# Substitutions in a nanobody against an ABM domain-containing protein

The target is an ABM domain-containing protein from Alphaproteobacteria.

Target sequence: MYVRVTTFEVEPASLDKLSEKIVKMAPIAKALPGVLDIYVAWRSDGHGVVVAAYASEGAAMKAVARLQAVWGELAGLLKSAPRTNSYESVEHIFG

Starting nanobody, numbered sequentially along the chain: QVQLQESGGGLVQAGGSLRLSCAASGRTTSLKAMGWFRQAPGKEREFVTAIGFKGGWTNYADSVKGRFTISRDNAKNTAYLQMNSLKPEDTAVYYCAGTNLWFETDEKFYKYWGQGTQVTVSS

Structure prediction before any mutation:
């Protein structure tokens, strides 16, 4: 299992549009092999996080280019560039 | 087949400034972002900054935010790193890097690498 955590910021006034775009883009992520789960969470002040779990590092490397196209659709809503960290050691507590 | 060449490194006193350049050649149409990583002696290489070609997005490591500025000249396929208010902890080999992803901070997703340029900040 391999996890990527991306932090982002949007203007609070854009949060409803952010939610709409995430729902619209979800089928793209669901169709990608090796993507296990993705959570998108945000605060009312516009700070948000994406947590993406992949079957392996190799699966993540294949999927990330396709998932970056999703971020391109969100580009106009973001206050700044997203920031991503990768984690190769993962414990799945509820699995 | 993208080649990256850094320049502009050197020795500078604390509080000083340097400007690094990275010229890209070859199949540069495959590049979607360019950035800088650095490696201090005995440390792992770390992300410094990157600029995405779509939207002009910039990322900065917290340790350099407000002091470093990345920019790009699209016509010359060249990225620039303006480093101001330099500190001794900024001493490192600085590597230019390129990716086919339009934003990324993990070096494992950067496909193209320069040879590195030394930056030394004396107290």
């Amino acid at each position: 299992m391999y996890v990527r955590v991306t932090t982002f910021e949007v203007e609070p006034a854009s949060l409803d549009k952010l939610s709409e775009k995430i729902v619209k883009m979800a089928p793209i992520a669901k169709a990608l092999p090796g993507v296990l789960d993705i959570y998108v969470a945000w605060r009312s002040d516009g700070h948000g996080v994406v947590v993406a779990a992949y079957a392996s590092e190799g699966a993540a490397m294949k999927a990330v280019a396709r998932l970056q196209a999703v971020w391109g659709e969100l580009a106009g809503l973001l206050k700044s560039a997203p920031r991503t960290n990768s984690y190769e050691s993962v414990e799945h507590i509820f699995g | 087949q993208v080649q990256l060449q850094e320049s502009g490194g050197g020795l500078v006193q604390a509080g000083g400034s340097l400007r690094l350049s990275c010229a890209a050649s070859g199949r540069t149409t495959s590049l979607k972002a360019m950035g800088w990583f650095r490696q201090a002696p005995g440390k792992e290489r770390e992300f410094v900054t990157a600029i995405g070609f779509k939207g002009g997005w910039t990322n900065y490591a917290d340790s350099v935010k407000g002091r470093f500025t990345i920019s790009r000249d699209n016509a010359k396929n060249t990225a620039y790193l303006q480093m101001n208010s330099l500190k001794p902890e900024d001493t490192a080999v600085y590597y230019c890097a390129g990716t086919n992803l339009w934003f990324e901070t993990d070096e494992k997703f950067y496909k193209y690498w320069g040879q590195g340029t030394q930056v030394t900040v004396s107290s």

All structures and changes in binding described here are computational predictions, untested by experiment.

## Round 1: F109W

Nanobody F109, in CDR3, becomes the larger tryptophan. Its original contacts are unknown because the starting design cannot be placed reliably on the target. Predicted affinity falls. The variant's placement is also uncertain, leaving no structural explanation, and the starting design remains the parent sequence, the best so far.

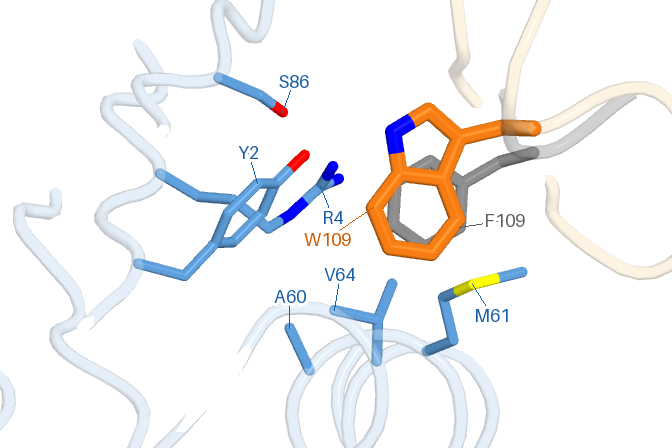
F109W near target Y2, R4, M61 and V64, with the old side chain gray, the new one orange and target residues blue. These views use one predicted model apiece and draw its polar contacts as dashes; the text follows the consensus of the predictions, so the two can differ.

## Round 2: T105I

CDR3 residue T105, whose contacts are likewise unknown, changes to isoleucine. Predicted affinity rises, and T105I enters the parent sequence. The nanobody now has a credible binding position, with I105 grazing target strand residues T84 and N85. Isoleucine keeps threonine's branched shape but is nonpolar, which may suit this spot, though such light contact explains little.

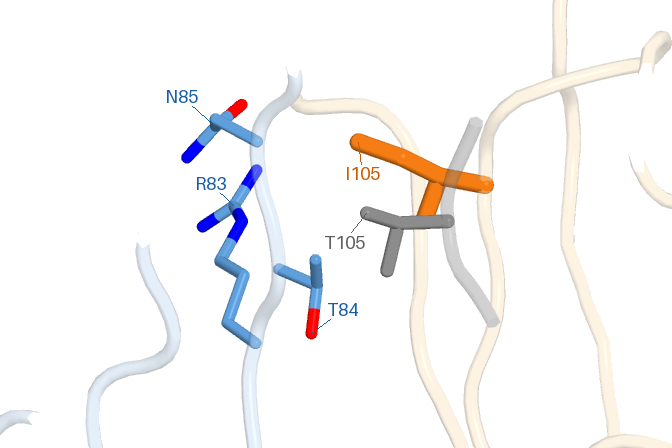
T105I beside target R83, T84 and N85.

## Round 3: F109W

Tryptophan is tried in the new parent sequence, where nanobody F109 rests against target R4, M61 and V64. Predicted affinity falls sharply, and the binding position becomes uncertain. This site between strand and helix may fit phenylalanine better than a wider ring system.

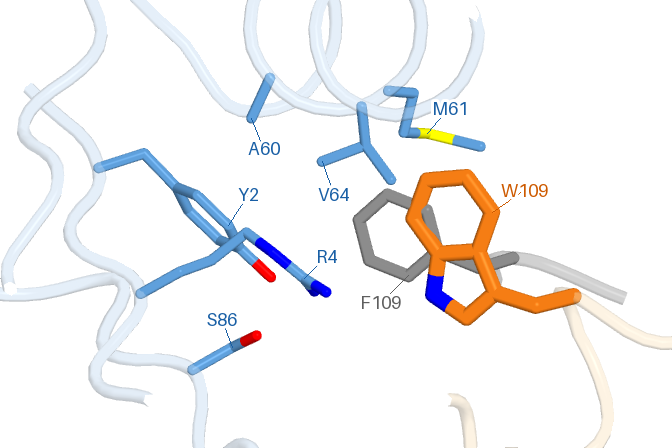
F109W near target R4, A60, M61 and V64.

## Round 4: L101N

Asparagine replaces CDR3 residue L101, which lies against target helix residues V64, A65 and Q68. The result is a large fall in predicted affinity, with no dependable model of the complex. A polar amide is probably a poor partner for the nonpolar valine and alanine.

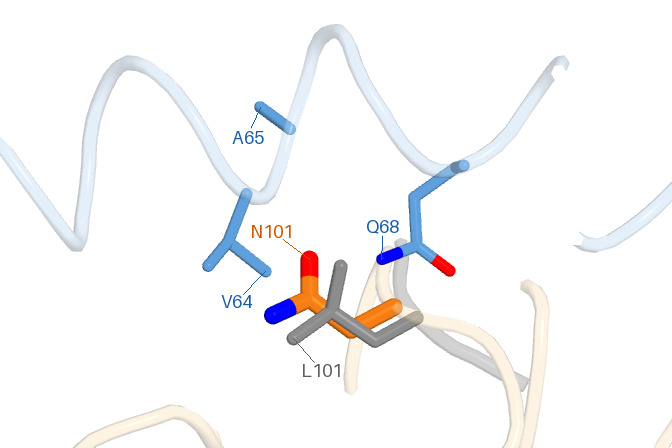
L101N beside target V64, A65 and Q68.

## Round 5: I105Y

Nanobody I105, in light contact with target T84 and N85, becomes tyrosine. Predicted affinity falls steeply. The new contacts are unresolved, but a long aromatic side chain may fit poorly beside the strand.

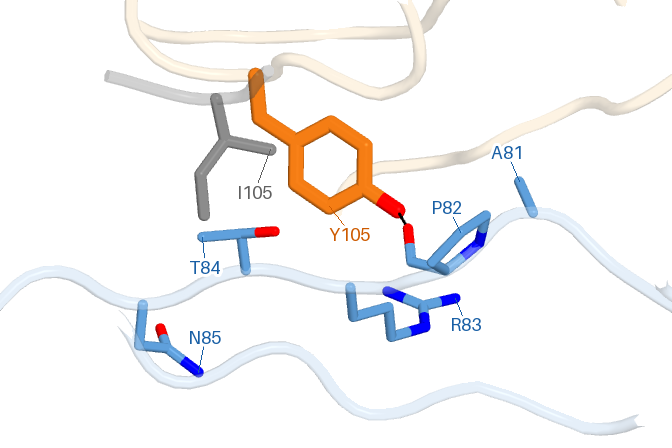
I105Y near target P82, R83, T84 and N85.

## Round 6: D106F

CDR3 residue D106, which only brushes target Y2 and S86, changes to phenylalanine. Here predicted affinity falls a long way, and the nanobody has no reliable placement. The slight original contacts do not explain so large an effect.

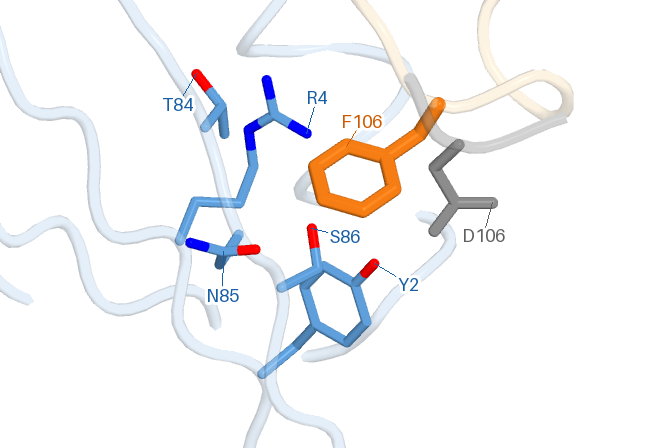
D106F near target Y2, N85 and S86.

## Round 7: F103W+I105W+K108G

These substitutions all lie in CDR3. Nanobody F103 nestles against target T6, W71 and P82, I105 grazes target T84 and N85, and K108 forms a salt bridge with target E57. Together they make predicted affinity fall and leave the binding position unclear. Glycine cannot keep the salt bridge and the tryptophans add bulk, but their effects cannot be separated.

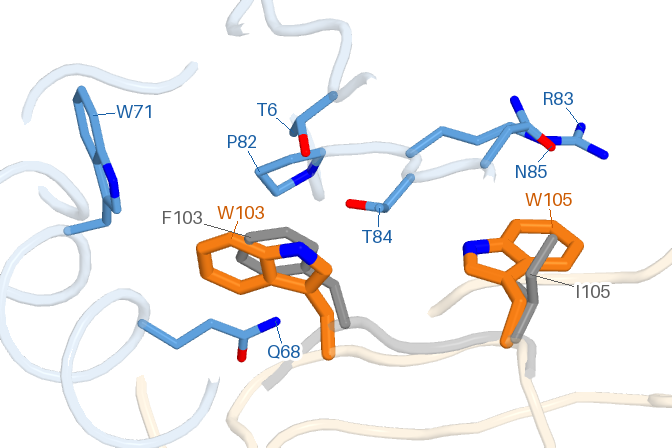
F103W+I105W near target T6, W71, P82 and T84.

## Round 8: W57F+L101N+D106E

Nanobody W57, in CDR2, covers target A75, L78, S80, A81 and P82. In CDR3, L101 meets target V64, A65 and Q68, while D106 brushes target Y2 and S86. Predicted affinity falls with this combination, and no trustworthy contacts emerge. L101N, unfavorable alone, is a plausible contributor.

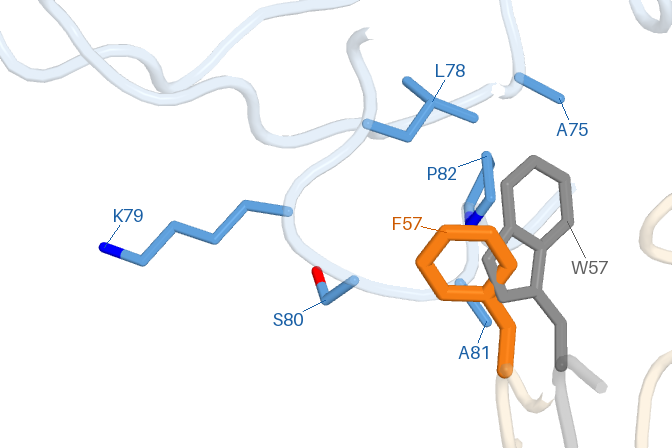
W57F beside target A75, L78, A81 and P82.

## Round 9: F53L

Leucine replaces CDR2 residue F53, which has no persistent contact with the target. A steep fall in predicted affinity follows, and the modelled complex becomes unreliable. Contacts offer no explanation, although the ring might support the nanobody's own loops.

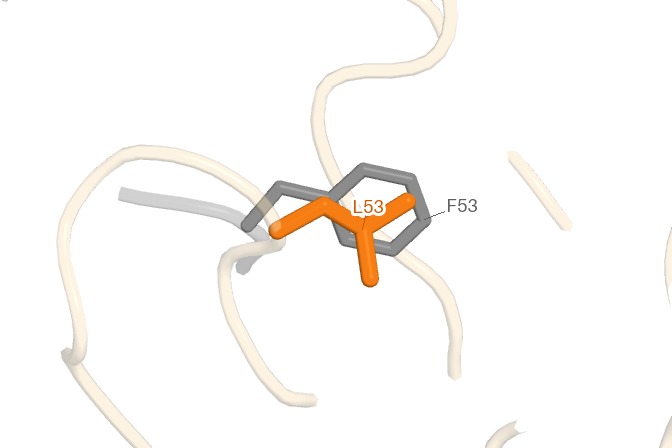
F53L, with no target residue close enough to be drawn.

## Round 10: K108R

Nanobody K108 lies against target E57 and pairs with its negative charge. Arginine keeps the positive charge in a broader, flatter group. Predicted affinity falls, and the nanobody's placement is in doubt. Charge alone appears insufficient, so lysine's shape or flexibility may matter.

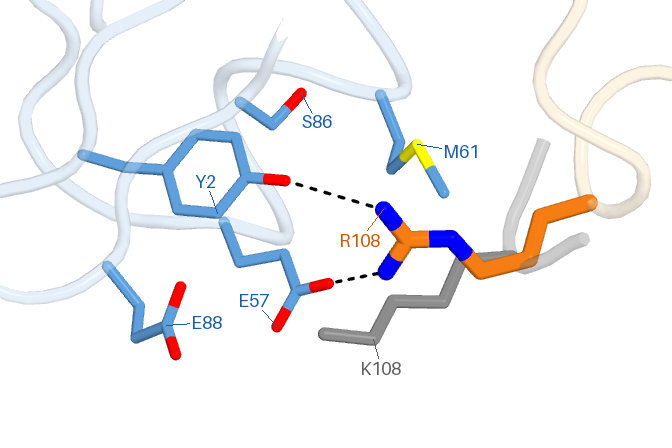
K108R near target Y2, E57, M61 and E88.

## Round 11: F109L

Nanobody F109, set against target R4, M61 and V64, becomes the smaller leucine. This brings a sharp fall in predicted affinity, without a clear binding position. Leucine is also hydrophobic, which suggests that the site favors the size and flat face of a phenyl ring.

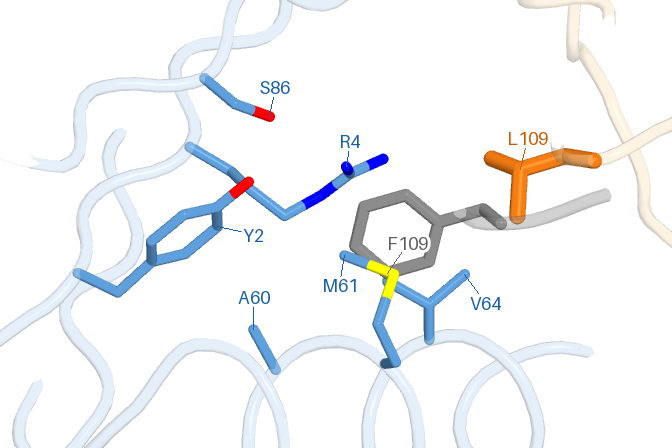
F109L near target R4, M61 and V64.

## Round 12: F103Y+E104G+I105F

Neighboring CDR3 residues change together. Nanobody F103 contacts target T6, W71 and P82, E104 makes a salt bridge with target R4, and I105 grazes target T84 and N85. Predicted affinity falls heavily, and the new contacts cannot be assigned. The lost charge pair, a hydroxyl in a largely nonpolar site or the ring at 105 could each contribute.

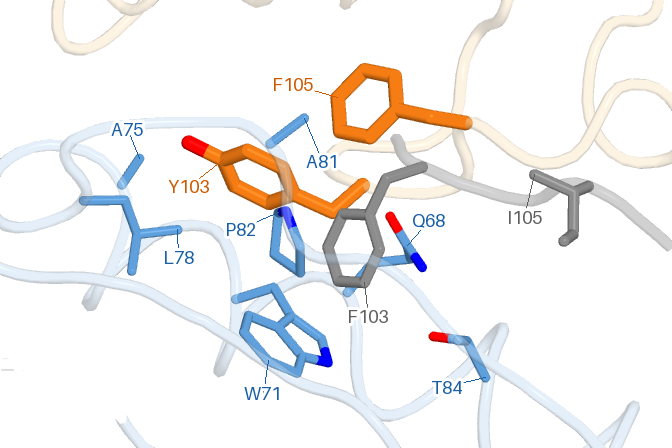
F103Y+I105F near target W71, L78, P82 and T84.

## Round 13: G55L+W102L+F109W

Nanobody G55, in CDR2, makes no lasting target contact. In CDR3, W102 lies against target W71 and G72 and hydrogen-bonds through its backbone to target Q68, while F109 touches target R4, M61 and V64.

Predicted affinity rises markedly, and this variant becomes the parent sequence. Nanobody L55 now reaches target A75. L102 keeps the backbone hydrogen bond, and its side chain rests on target Q68 instead of W71 and G72. W109 retains the old contacts, adds target A60 and hydrogen-bonds to target Y2. New nonpolar contact at 55 or a better fit at 102 may be responsible, since F109W alone was unfavorable, but this round isolates none of them.

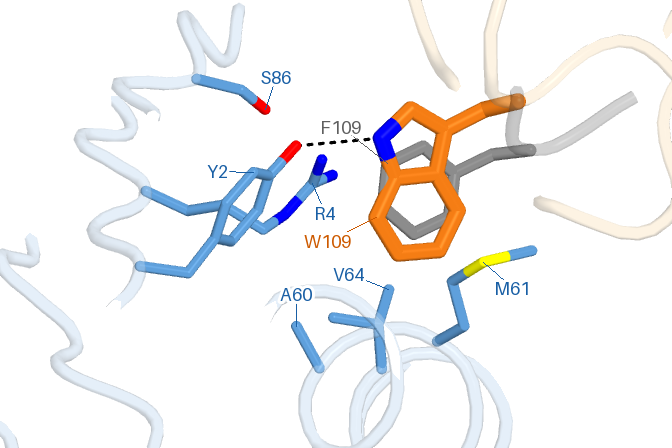
F109W among target Y2, R4, A60, M61 and V64.

## Round 14: W57F+L101N+D106E

This combination is now applied to the updated parent sequence. Nanobody W57 covers target W71, A75, L78, A81 and P82, L101 meets target V64, A65 and Q68, and D106 just reaches target S86.

Predicted affinity falls. Nanobody F57 gains target S80 but loses W71, A75 and P82, and N101 keeps only target Q68. Nanobody E106 touches target N85 and S86, hydrogen-bonding to the serine's side chain and backbone. Elsewhere, nanobody N59 gains a hydrogen bond to target R83, and nanobody K65 is no longer near that like charge. Nanobody F103 trades target T6 for L78 and A81, while L102 stops resting on target Q68. The polar gains seem unable to offset the lost nonpolar packing.

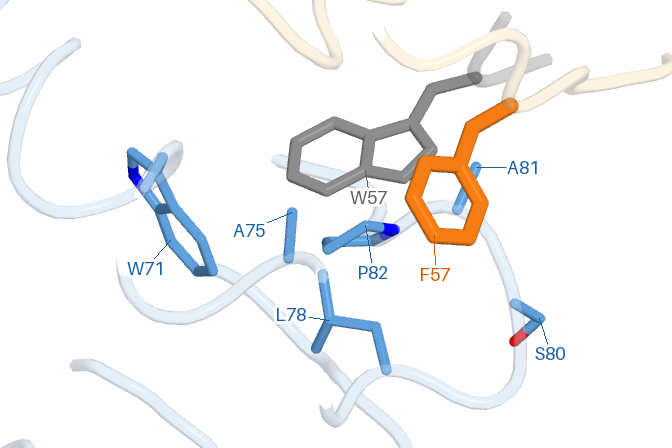
W57F beside target W71, A75, L78, S80, A81 and P82.

## Round 15: T29D+W57F+N100K

Nanobody T29 in CDR1 and N100 in CDR3 have no stable target contacts, whereas W57 spans target W71, A75, L78, A81 and P82.

The fall in predicted affinity is large. Neither new charged residue finds a steady partner on the target, and nanobody F57 loses target W71. Nanobody L55, L101 and F103 also lose target A75, V64 and T6, respectively. The smaller ring or the new charges may shift the loops and loosen the interface, but no single substitution can be blamed.

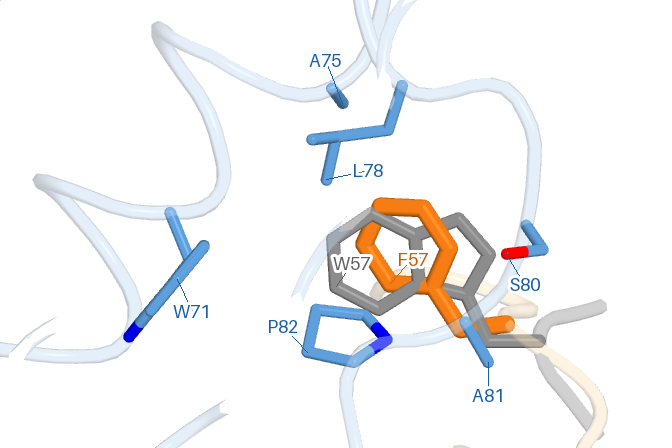
W57F near target W71, A75, L78, A81 and P82.

## Round 16: W109F

Nanobody W109, which contacts target R4, A60, M61 and V64 and hydrogen-bonds to target Y2, reverts to phenylalanine. Predicted affinity rises, giving a new parent sequence. F109 retains only target R4, M61 and V64, so fit apparently matters more here than extra contacts. This agrees with rounds 1 and 3, and places the gain of round 13 with G55L, W102L or both.

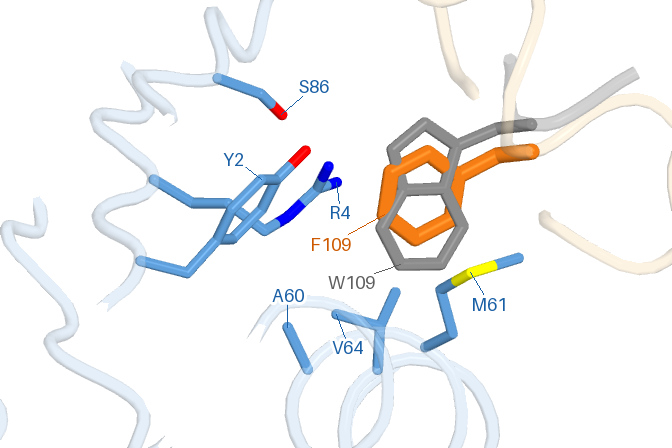
W109F among target Y2, R4, A60, M61 and V64.

## The resulting design

The best design overall carries G55L+W102L+T105I. Its predicted affinity is far above that of the starting nanobody, and its interface is modelled with moderate confidence.

Final sequence: QVQLQESGGGLVQAGGSLRLSCAASGRTTSLKAMGWFRQAPGKEREFVTAIGFKLGWTNYADSVKGRFTISRDNAKNTAYLQMNSLKPEDTAVYYCAGTNLLFEIDEKFYKYWGQGTQVTVSS

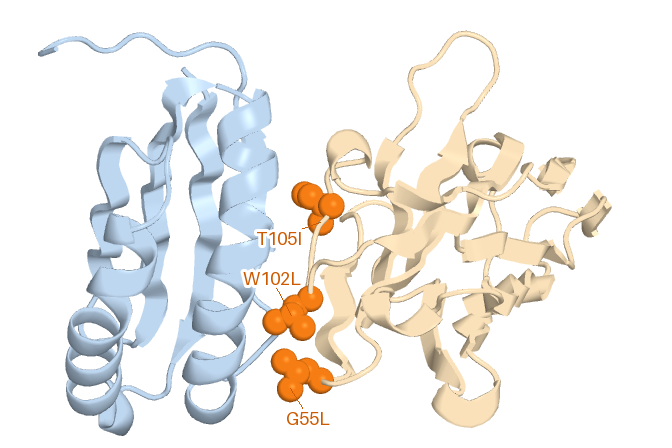
The whole final complex, with the target pale blue, the nanobody pale orange and side chains that differ from the start as orange spheres.

## What this target wants from a binder

The predictions favor well-fitted hydrophobic side chains, mostly in CDR3. Single substitutions support leucine at nanobody position 101, against target V64 and A65, and phenylalanine at 109, against target R4, M61 and V64. They also support isoleucine at 105, which in the final model lies against target R83 and T84.

Leucines at nanobody positions 55 and 102, meeting target A75 and Q68, are favored as a pair. Nanobody W57 covers target A75, L78, A81 and P82, and F103 sits against target T6, W71 and P82. Both look worth keeping, though they were changed only in combinations.

Polar contacts complete the modelled interface. Nanobody E104 pairs with target R4, and K108 with target E57, where lysine is preferred to arginine. Nanobody N59 hydrogen-bonds to the backbone of target P82, and the backbones of nanobody Y60 and L102 bond to target R83 and Q68, respectively.

The predictions argue against asparagine at nanobody position 101, aromatic rings at 105, phenylalanine at 106, and tryptophan or leucine at 109. They also favor keeping nanobody F53, even though it makes no lasting contact with the target.